Edits to a helical minibinder against a peptidyl-prolyl cis-trans isomerase

The target is a peptidyl-prolyl cis-trans isomerase, an enzyme that speeds the rotation of peptide bonds preceding proline. The binder is a minibinder of 64 residues.

Target sequence: MADEELPPGWEKRLSRSTGQHYYLNVYTKYSQWEKPDKPAEGAGSGSGPEQVQCSHLLVKHEDSRRPSSWREANITRSKEQATALINGYREQITSGKASYAELAQKYSDCSSAERGGDLGPFGRGAMQRPFEEAAFNLKVGELSDPVVTDSGVHIILRTA
Starting binder sequence: QSIYERLIELVNRDPDALYDFFFDNQGEVREFLGSRIFSRLEALFETGNYRAAARDLKRVLESR

The binder sits over a site on the target that mixes charge and grease. On one side is a basic loop holding Arg65 and Arg66, with Lys60 close by. On the other are Cys110, Ser111 and Ser112, and beyond them a nonpolar patch that includes Leu119, Met127 and Phe131. In the starting design, helix 2 of the binder faces the arginines with Asp16, Tyr19, Asp20, Phe23 and Asp24. Helix 3 crosses the serines and the nonpolar patch with Ser39, Glu42, Glu46 and Thr47, and Asn49 follows in a loop against the target's Ala126. Everything said here about binding, structures and outcomes alike, comes from computed predictions and not from measurement. Each round edits the incumbent, the best design so far.

The first round makes two edits, D24N in helix 2 and E42Y in helix 3. Together they are predicted to weaken binding greatly, and the incumbent stays. Asp24 had formed a salt bridge with the target's Arg66, and Glu42 had hydrogen-bonded to Ser111 and packed against it. The model finds no reliable placement for the variant, so its new contacts cannot be read. Losing a negative charge near Arg66 may contribute, but the two edits are not separated.

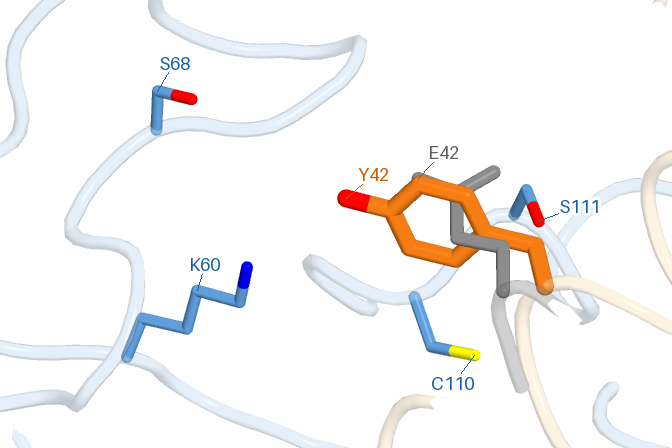
Close-up of E42Y, with the old side chain in gray, the new one in orange and the target's Lys60, Ser68, Cys110 and Ser111 in blue. Each close-up shows one of several predicted models, with close polar atoms joined by dashes; only those that persist from model to model count as bonds in the text.

The next round edits three positions on helix 3: E42D, A43T and E46N. The trio is predicted to strengthen binding by a large margin and becomes the incumbent. Asp42 keeps the hydrogen bond and packing at Ser111 and adds a bond to that residue's backbone. Thr43 hydrogen-bonds to Arg115 and to the backbone of Ser112, where Ala43 made only slight contact. Asn46 trades the salt bridge with Lys60 for a hydrogen bond and now packs on Leu58 as well as Cys110. The hydroxyl that threonine brings probably helps, though no single edit can be credited.

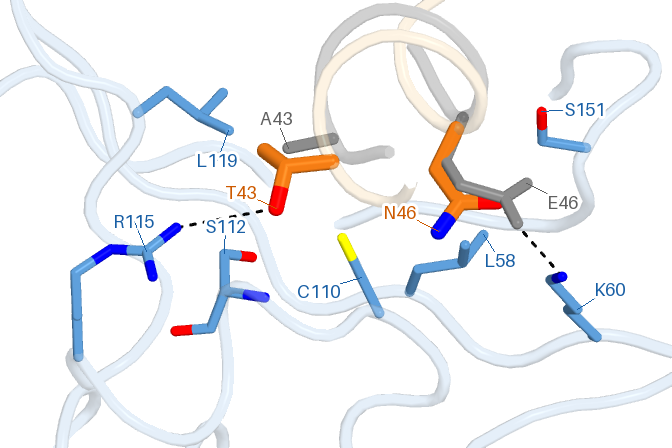
Close-up of A43T and E46N beside the target's Leu58, Lys60, Cys110, Ser112, Arg115, Leu119 and Ser151.

G48I changes a loop residue just after helix 3. Alone, it is predicted to weaken binding greatly, so Gly48 remains. The contacts do not explain this: Ile48 packs on Ala126 and Met127, which the glycine only grazed, and Thr43 gains packing on Ser112. One possibility is that the loop needs glycine's freedom of shape, which a bulky branched residue lacks.

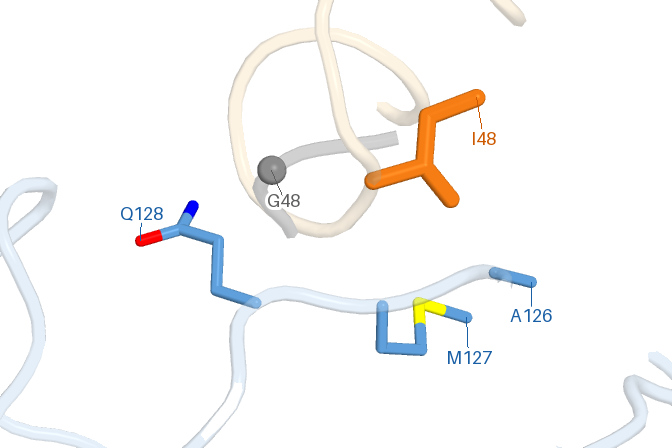
Close-up of G48I beside the target's Ala126, Met127 and Gln128.

Two edits follow, Y19E in helix 2 and L44Y in helix 3. The pair is predicted to strengthen binding, and both are carried forward. Glu19 still packs on Arg65 and Arg66, as Tyr19 did, and adds a salt bridge with Arg65. In exchange, Asp16 loses its salt bridge with Arg65 and Tyr50 its hydrogen bond there. Residue 44 has no steady target contact before or after. An acid facing an arginine is a plausible source of the gain, but Tyr44 may matter in a way the contacts do not show.

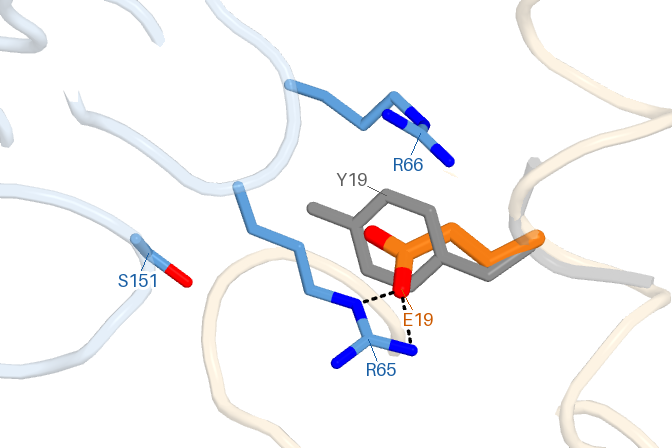
Close-up of Y19E beside the target's Arg65, Arg66 and Ser151.

E19Y returns tyrosine to position 19, this time alongside A52S in helix 4. Binding is predicted to stay about the same, and the incumbent stands. Tyr19 keeps the packing on both arginines but gives up the salt bridge, while Asp16 and Tyr50 recover their contacts with Arg65. Residue 52 touches nothing steadily in either form. The recovered contacts may offset the lost one, which leaves Glu19's share of the previous gain uncertain.

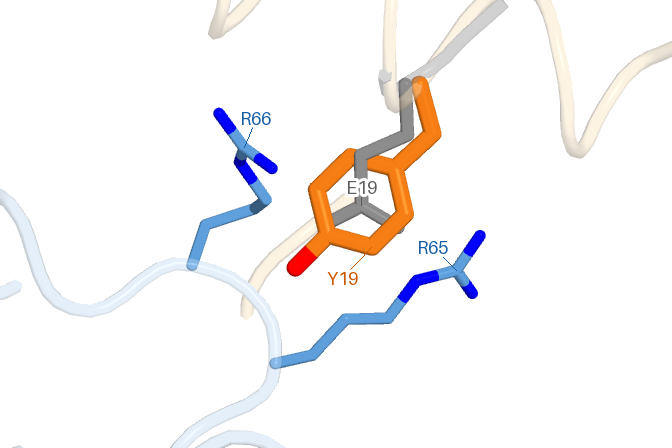
Close-up of E19Y beside the target's Arg65 and Arg66.

The following round pairs D42Y in helix 3 with R51K in helix 4. It is predicted to weaken binding greatly and is not kept. Asp42 had bonded to both the side chain and the backbone of Ser111 and packed on it; Arg51 had only brushed Gly125. The variant has no trustworthy modelled placement. Tyrosine's bulk and lack of charge are the likelier problem, given how little Arg51 was doing.

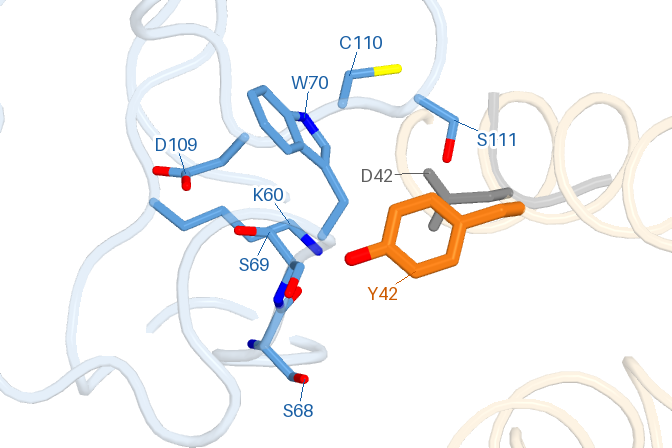
Close-up of D42Y, laid onto the earlier design's pose, beside the target's Lys60, Ser68, Ser69, Trp70, Asp109, Cys110 and Ser111.

Position 19 changes again with E19N, joined by Q26L at the far end of helix 2. The prediction is essentially no change in binding, and neither edit is adopted. Asn19 exchanges the salt bridge with Arg65 for a hydrogen bond to Arg66 and packs only on that arginine. Leu26, like Gln26, merely grazes Ser68. Nearby acids shift too: Asp42 gains a salt bridge with Arg66 as Asp20 loses one, which may be why the total hardly moves.

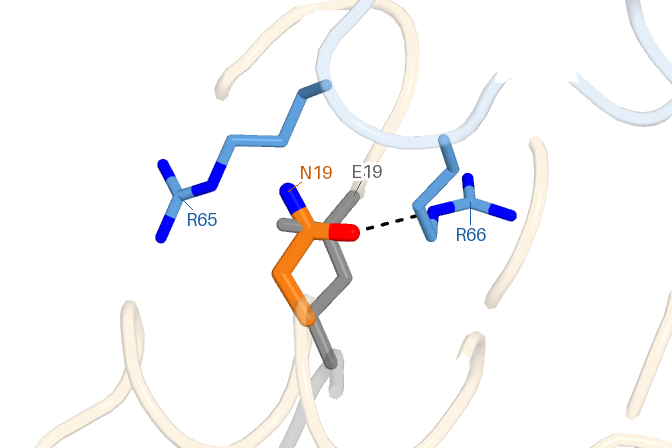
Close-up of E19N beside the target's Arg65 and Arg66.

D20E and D42E each lengthen an acid by one carbon, in helix 2 and helix 3. Binding is predicted to weaken, and the aspartates stay. Glu20 loses its salt bridge with Arg66 and barely reaches it. Glu42 still packs on Ser111, but its side chain no longer hydrogen-bonds there; backbone bonds from Ser39 and Thr43 to Ser111 appear instead. The shorter acid seems to suit these places better, though the round cannot say which change costs more.

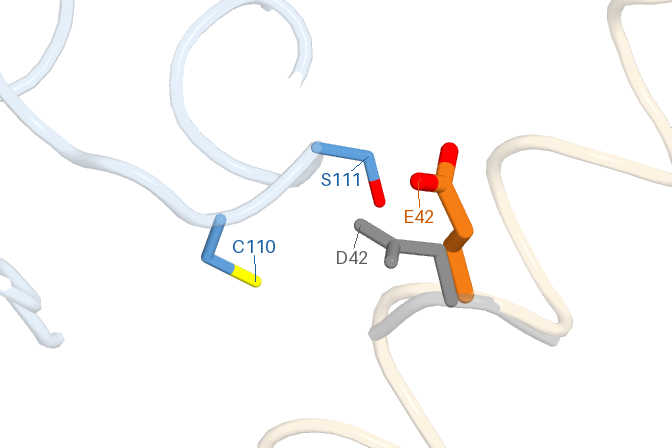
Close-up of D42E beside the target's Cys110 and Ser111.

E19D is tried alone. It is predicted to leave binding about where it was, and Glu19 is retained. Asp19 packs on both arginines and forms salt bridges with both, while Asp42 and Asn46 also gain contacts with Arg66. Asp20 loses its salt bridge with that arginine. The acids appear to share the same two partners, so a gain for one can be a loss for another.

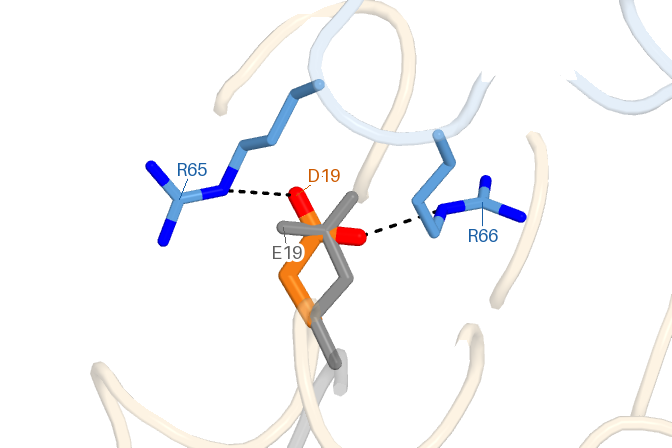
Close-up of E19D beside the target's Arg65 and Arg66.

D42Y now appears with no companion. It is predicted to weaken binding greatly, and the incumbent keeps Asp42. Again the model gives no dependable placement, so only the loss of the aspartate's contacts with Ser111 can be named. Because this edit stands alone, the harm belongs to tyrosine at position 42, probably through its size and missing charge.

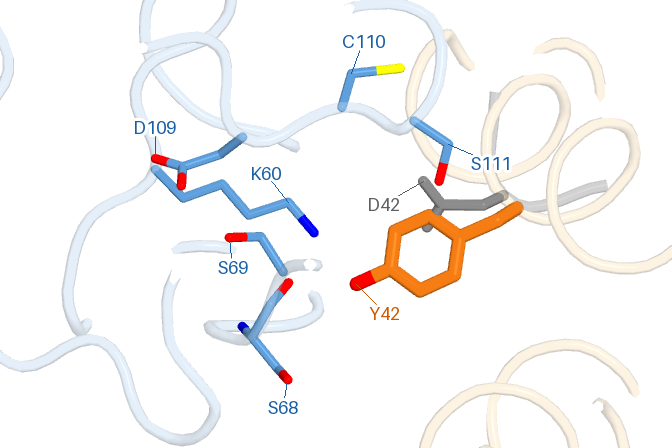
Close-up of D42Y, laid onto the earlier design's pose, beside the target's Lys60, Ser68, Ser69, Asp109, Cys110 and Ser111.

N49D alters the loop after helix 3. This single edit is predicted to strengthen binding and is carried forward. At the site itself nothing visible changes, since Asp49 packs on Ala126 just as Asn49 did. The differences lie in helix 2, where Glu19 gains a salt bridge with Arg66, Asp16 a backbone hydrogen bond to Arg65 and Phe23 packing on Pro67, while Asp20 loses its link to Arg66. How residue 49 would cause these shifts is not clear from the contacts.

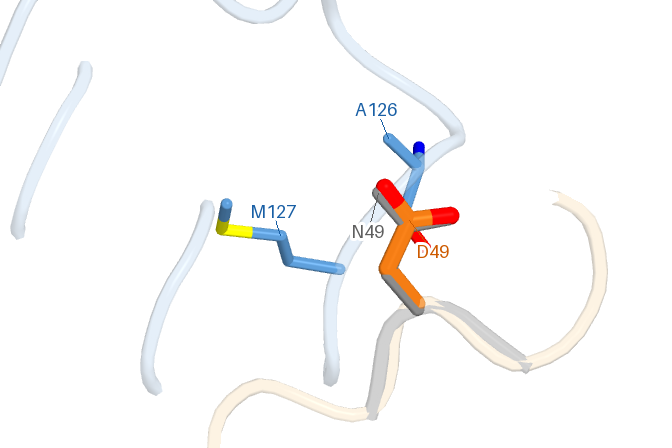
Close-up of N49D beside the target's Ala126 and Met127.

T43A and N46Q come together on helix 3. They are predicted to weaken binding greatly and are dropped. Ala43 loses the hydrogen bond to the backbone of Ser112 and the packing on Cys110. Gln46 keeps most of asparagine's contacts but not the hydrogen bond to Arg66, and Glu19 loses its packing on both arginines. Alanine has no hydroxyl to replace threonine's, a likely part of the cost, but Gln46 may share the blame.

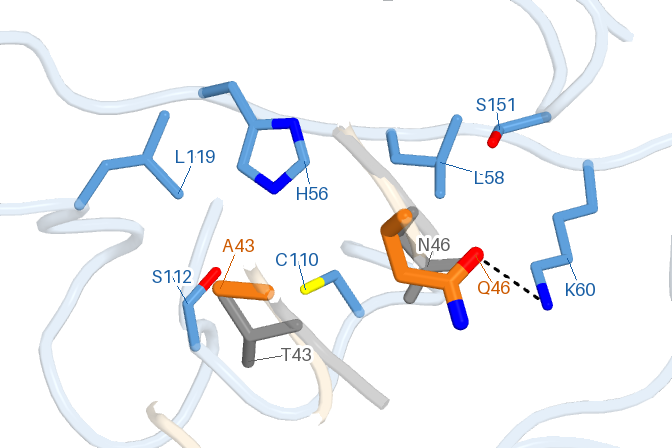
Close-up of T43A and N46Q beside the target's His56, Leu58, Lys60, Cys110, Ser112, Leu119 and Ser151.

D24E in helix 2 comes with D49N, which restores the original loop residue. The pair is predicted to strengthen binding, and both edits join the incumbent. Neither form of residue 24 has a steady target contact here, and Asn49 packs on Ala126 as Asp49 did. The one gain is elsewhere, Phe22 packing on Arg66. The contacts do not settle which edit helps.

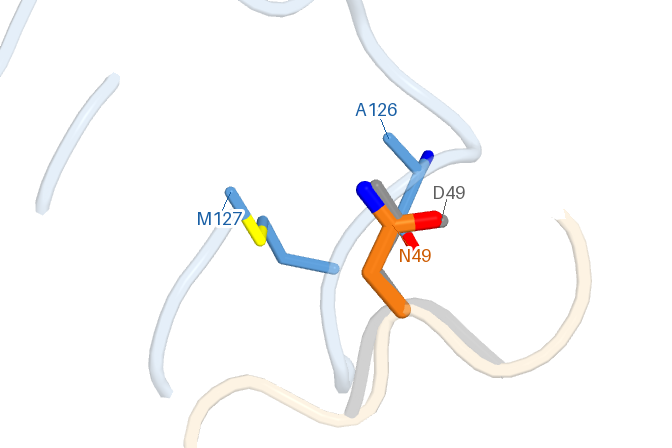
Close-up of D49N beside the target's Ala126 and Met127.

D42K and F45W replace two neighbors on helix 3. Binding is predicted to weaken greatly, and both are rejected. Asp42 had held Arg66 through a salt bridge and a backbone hydrogen bond while also bonding to Ser111, and Phe45 had packed on Arg66. The variant's placement is too uncertain to interpret. A positive lysine facing Arg66 should repel it, which probably hurts, although Trp45 is not cleared.

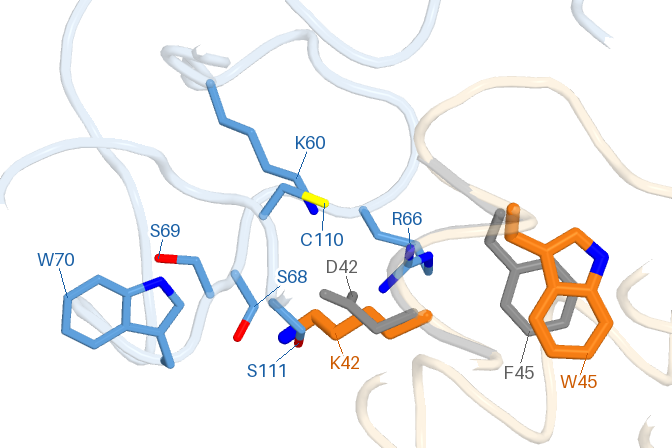
Close-up of D42K and F45W, laid onto the earlier design's pose, beside the target's Lys60, Arg66, Ser68, Ser69, Trp70, Cys110 and Ser111.

E19F and N46Q are made together. The result is a large predicted weakening, and the incumbent is unchanged. Phe19 still packs on both arginines but cannot form the salt bridges Glu19 made with them. Gln46 loses the hydrogen bond to Arg66 and the backbone bond to Gln128. Lost charge at position 19 is a reasonable suspect, and so is the longer side chain at 46.

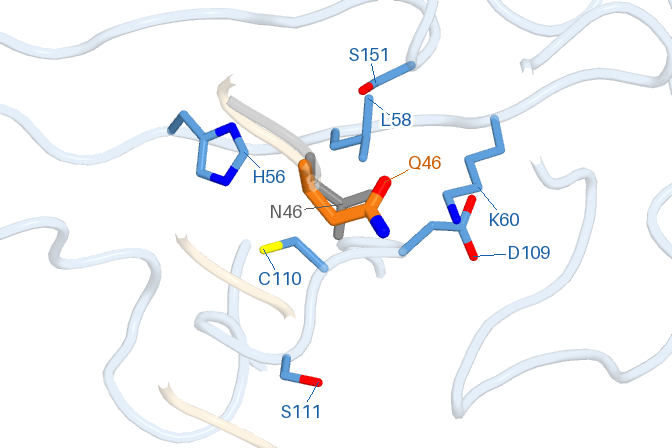
Close-up of N46Q beside the target's His56, Leu58, Lys60, Asp109, Cys110, Ser111 and Ser151.

E19A strips position 19 to a methyl group, while S39N enlarges a residue at the start of helix 3. The two are predicted to weaken binding, and neither is kept. Ala19 packs only on Arg66 and loses both salt bridges, and Asp42 loses its own with Arg66. Asn39 does gain a hydrogen bond and packing at Ser111, evidently not enough to compensate. The loss of charge and reach at 19 fits the result best.

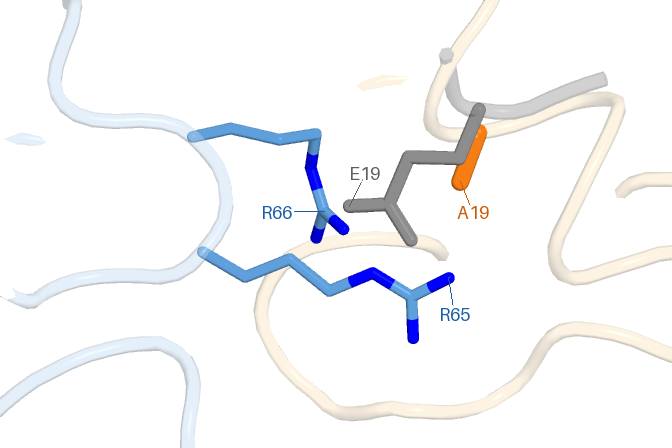
Close-up of E19A beside the target's Arg65 and Arg66.

Three edits follow: E19F, S39A and N46D. Binding is predicted to weaken greatly, and the incumbent holds. Phe19 again packs on the arginines without salt bridges, and Ala39 brushes Ser111 much as Ser39 did. Asp46 gains salt bridges with Lys60 and Arg66 yet loses packing on Cys110 and the backbone bond to Gln128. Added charge at 46 evidently does not rescue the set, perhaps because Phe19 has removed charge elsewhere.

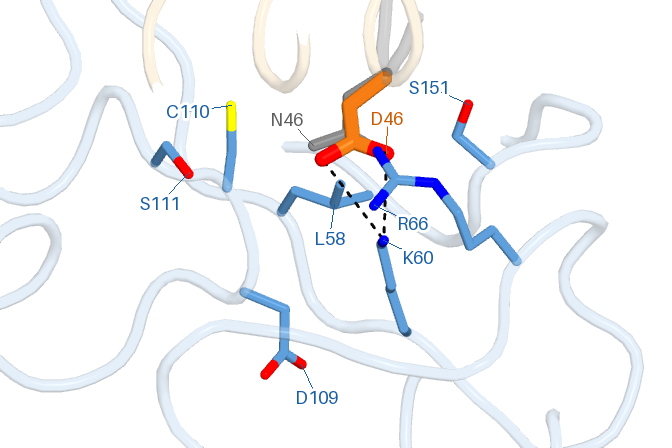
Close-up of N46D beside the target's Leu58, Lys60, Arg66, Asp109, Cys110, Ser111 and Ser151.

D16E, E19D and F22L all fall on helix 2. The combination is predicted to weaken binding greatly and is not adopted. Glu16 keeps its backbone bond to Arg65 but loses the salt bridge, and Leu22 loses Phe22's packing on Arg66. Asp19 retains salt bridges with both arginines. Since E19D alone made little difference in an earlier incumbent, the other two edits are the likelier causes, but they are not separated.

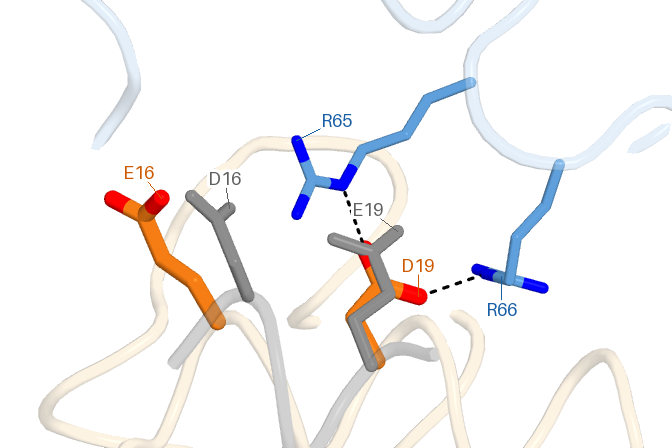
Close-up of D16E and E19D beside the target's Arg65 and Arg66.

The best design overall is therefore the incumbent set by D24E with D49N. It differs from the start by Y19E, D24E, E42D, A43T, L44Y and E46N, and is predicted to bind far more strongly.

Final binder sequence: QSIYERLIELVNRDPDALEDFFFENQGEVREFLGSRIFSRLDTYFNTGNYRAAARDLKRVLESR

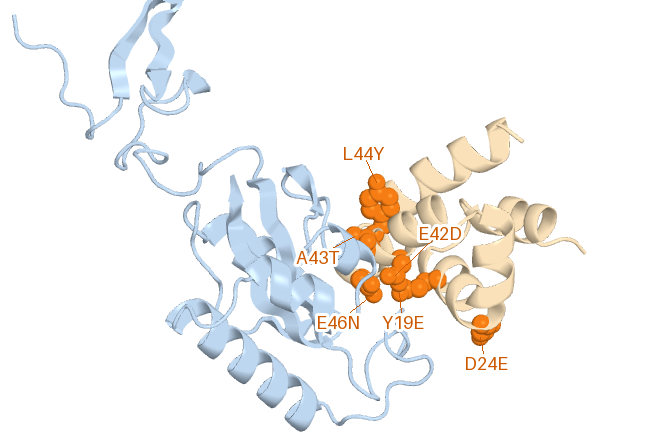
The whole final complex, with the target in pale blue, the binder in pale orange and the side chains that differ from the start as orange spheres.

What the predictions favor is an acidic, partly aromatic helix 2 against Arg65 and Arg66, and a helix 3 of small polar side chains over the serines and Cys110. Position 42 is the clearest case: aspartate serves both Ser111 and Arg66, and tyrosine alone is enough to spoil it. Glutamate and lysine also fare worse there, though only in company with other edits. Position 46 favors asparagine, short and uncharged; glutamate, glutamine and aspartate all belong to weaker sets. Threonine at 43 looks useful for its hydroxyl, with the same caution.

Position 19 is more forgiving. Glutamate, aspartate, asparagine and tyrosine come out close to one another, while phenylalanine and alanine appear only in weaker combinations. A side chain that can both reach the arginines and offer them a polar group seems the safer choice. Asp16, Asp20 and Phe22 are best left alone until their edits are tested singly. Gly48 should stay, since isoleucine there is costly despite its added contacts. Position 49 accepts asparagine or aspartate, and the benefit of Glu24 and Tyr44 remains unexplained. Phe23 and Thr47 hold much of the remaining contact, but no edit tests them. Above all, avoid bulk or positive charge at 42, and do not take extra contacts alone as a sign of better binding.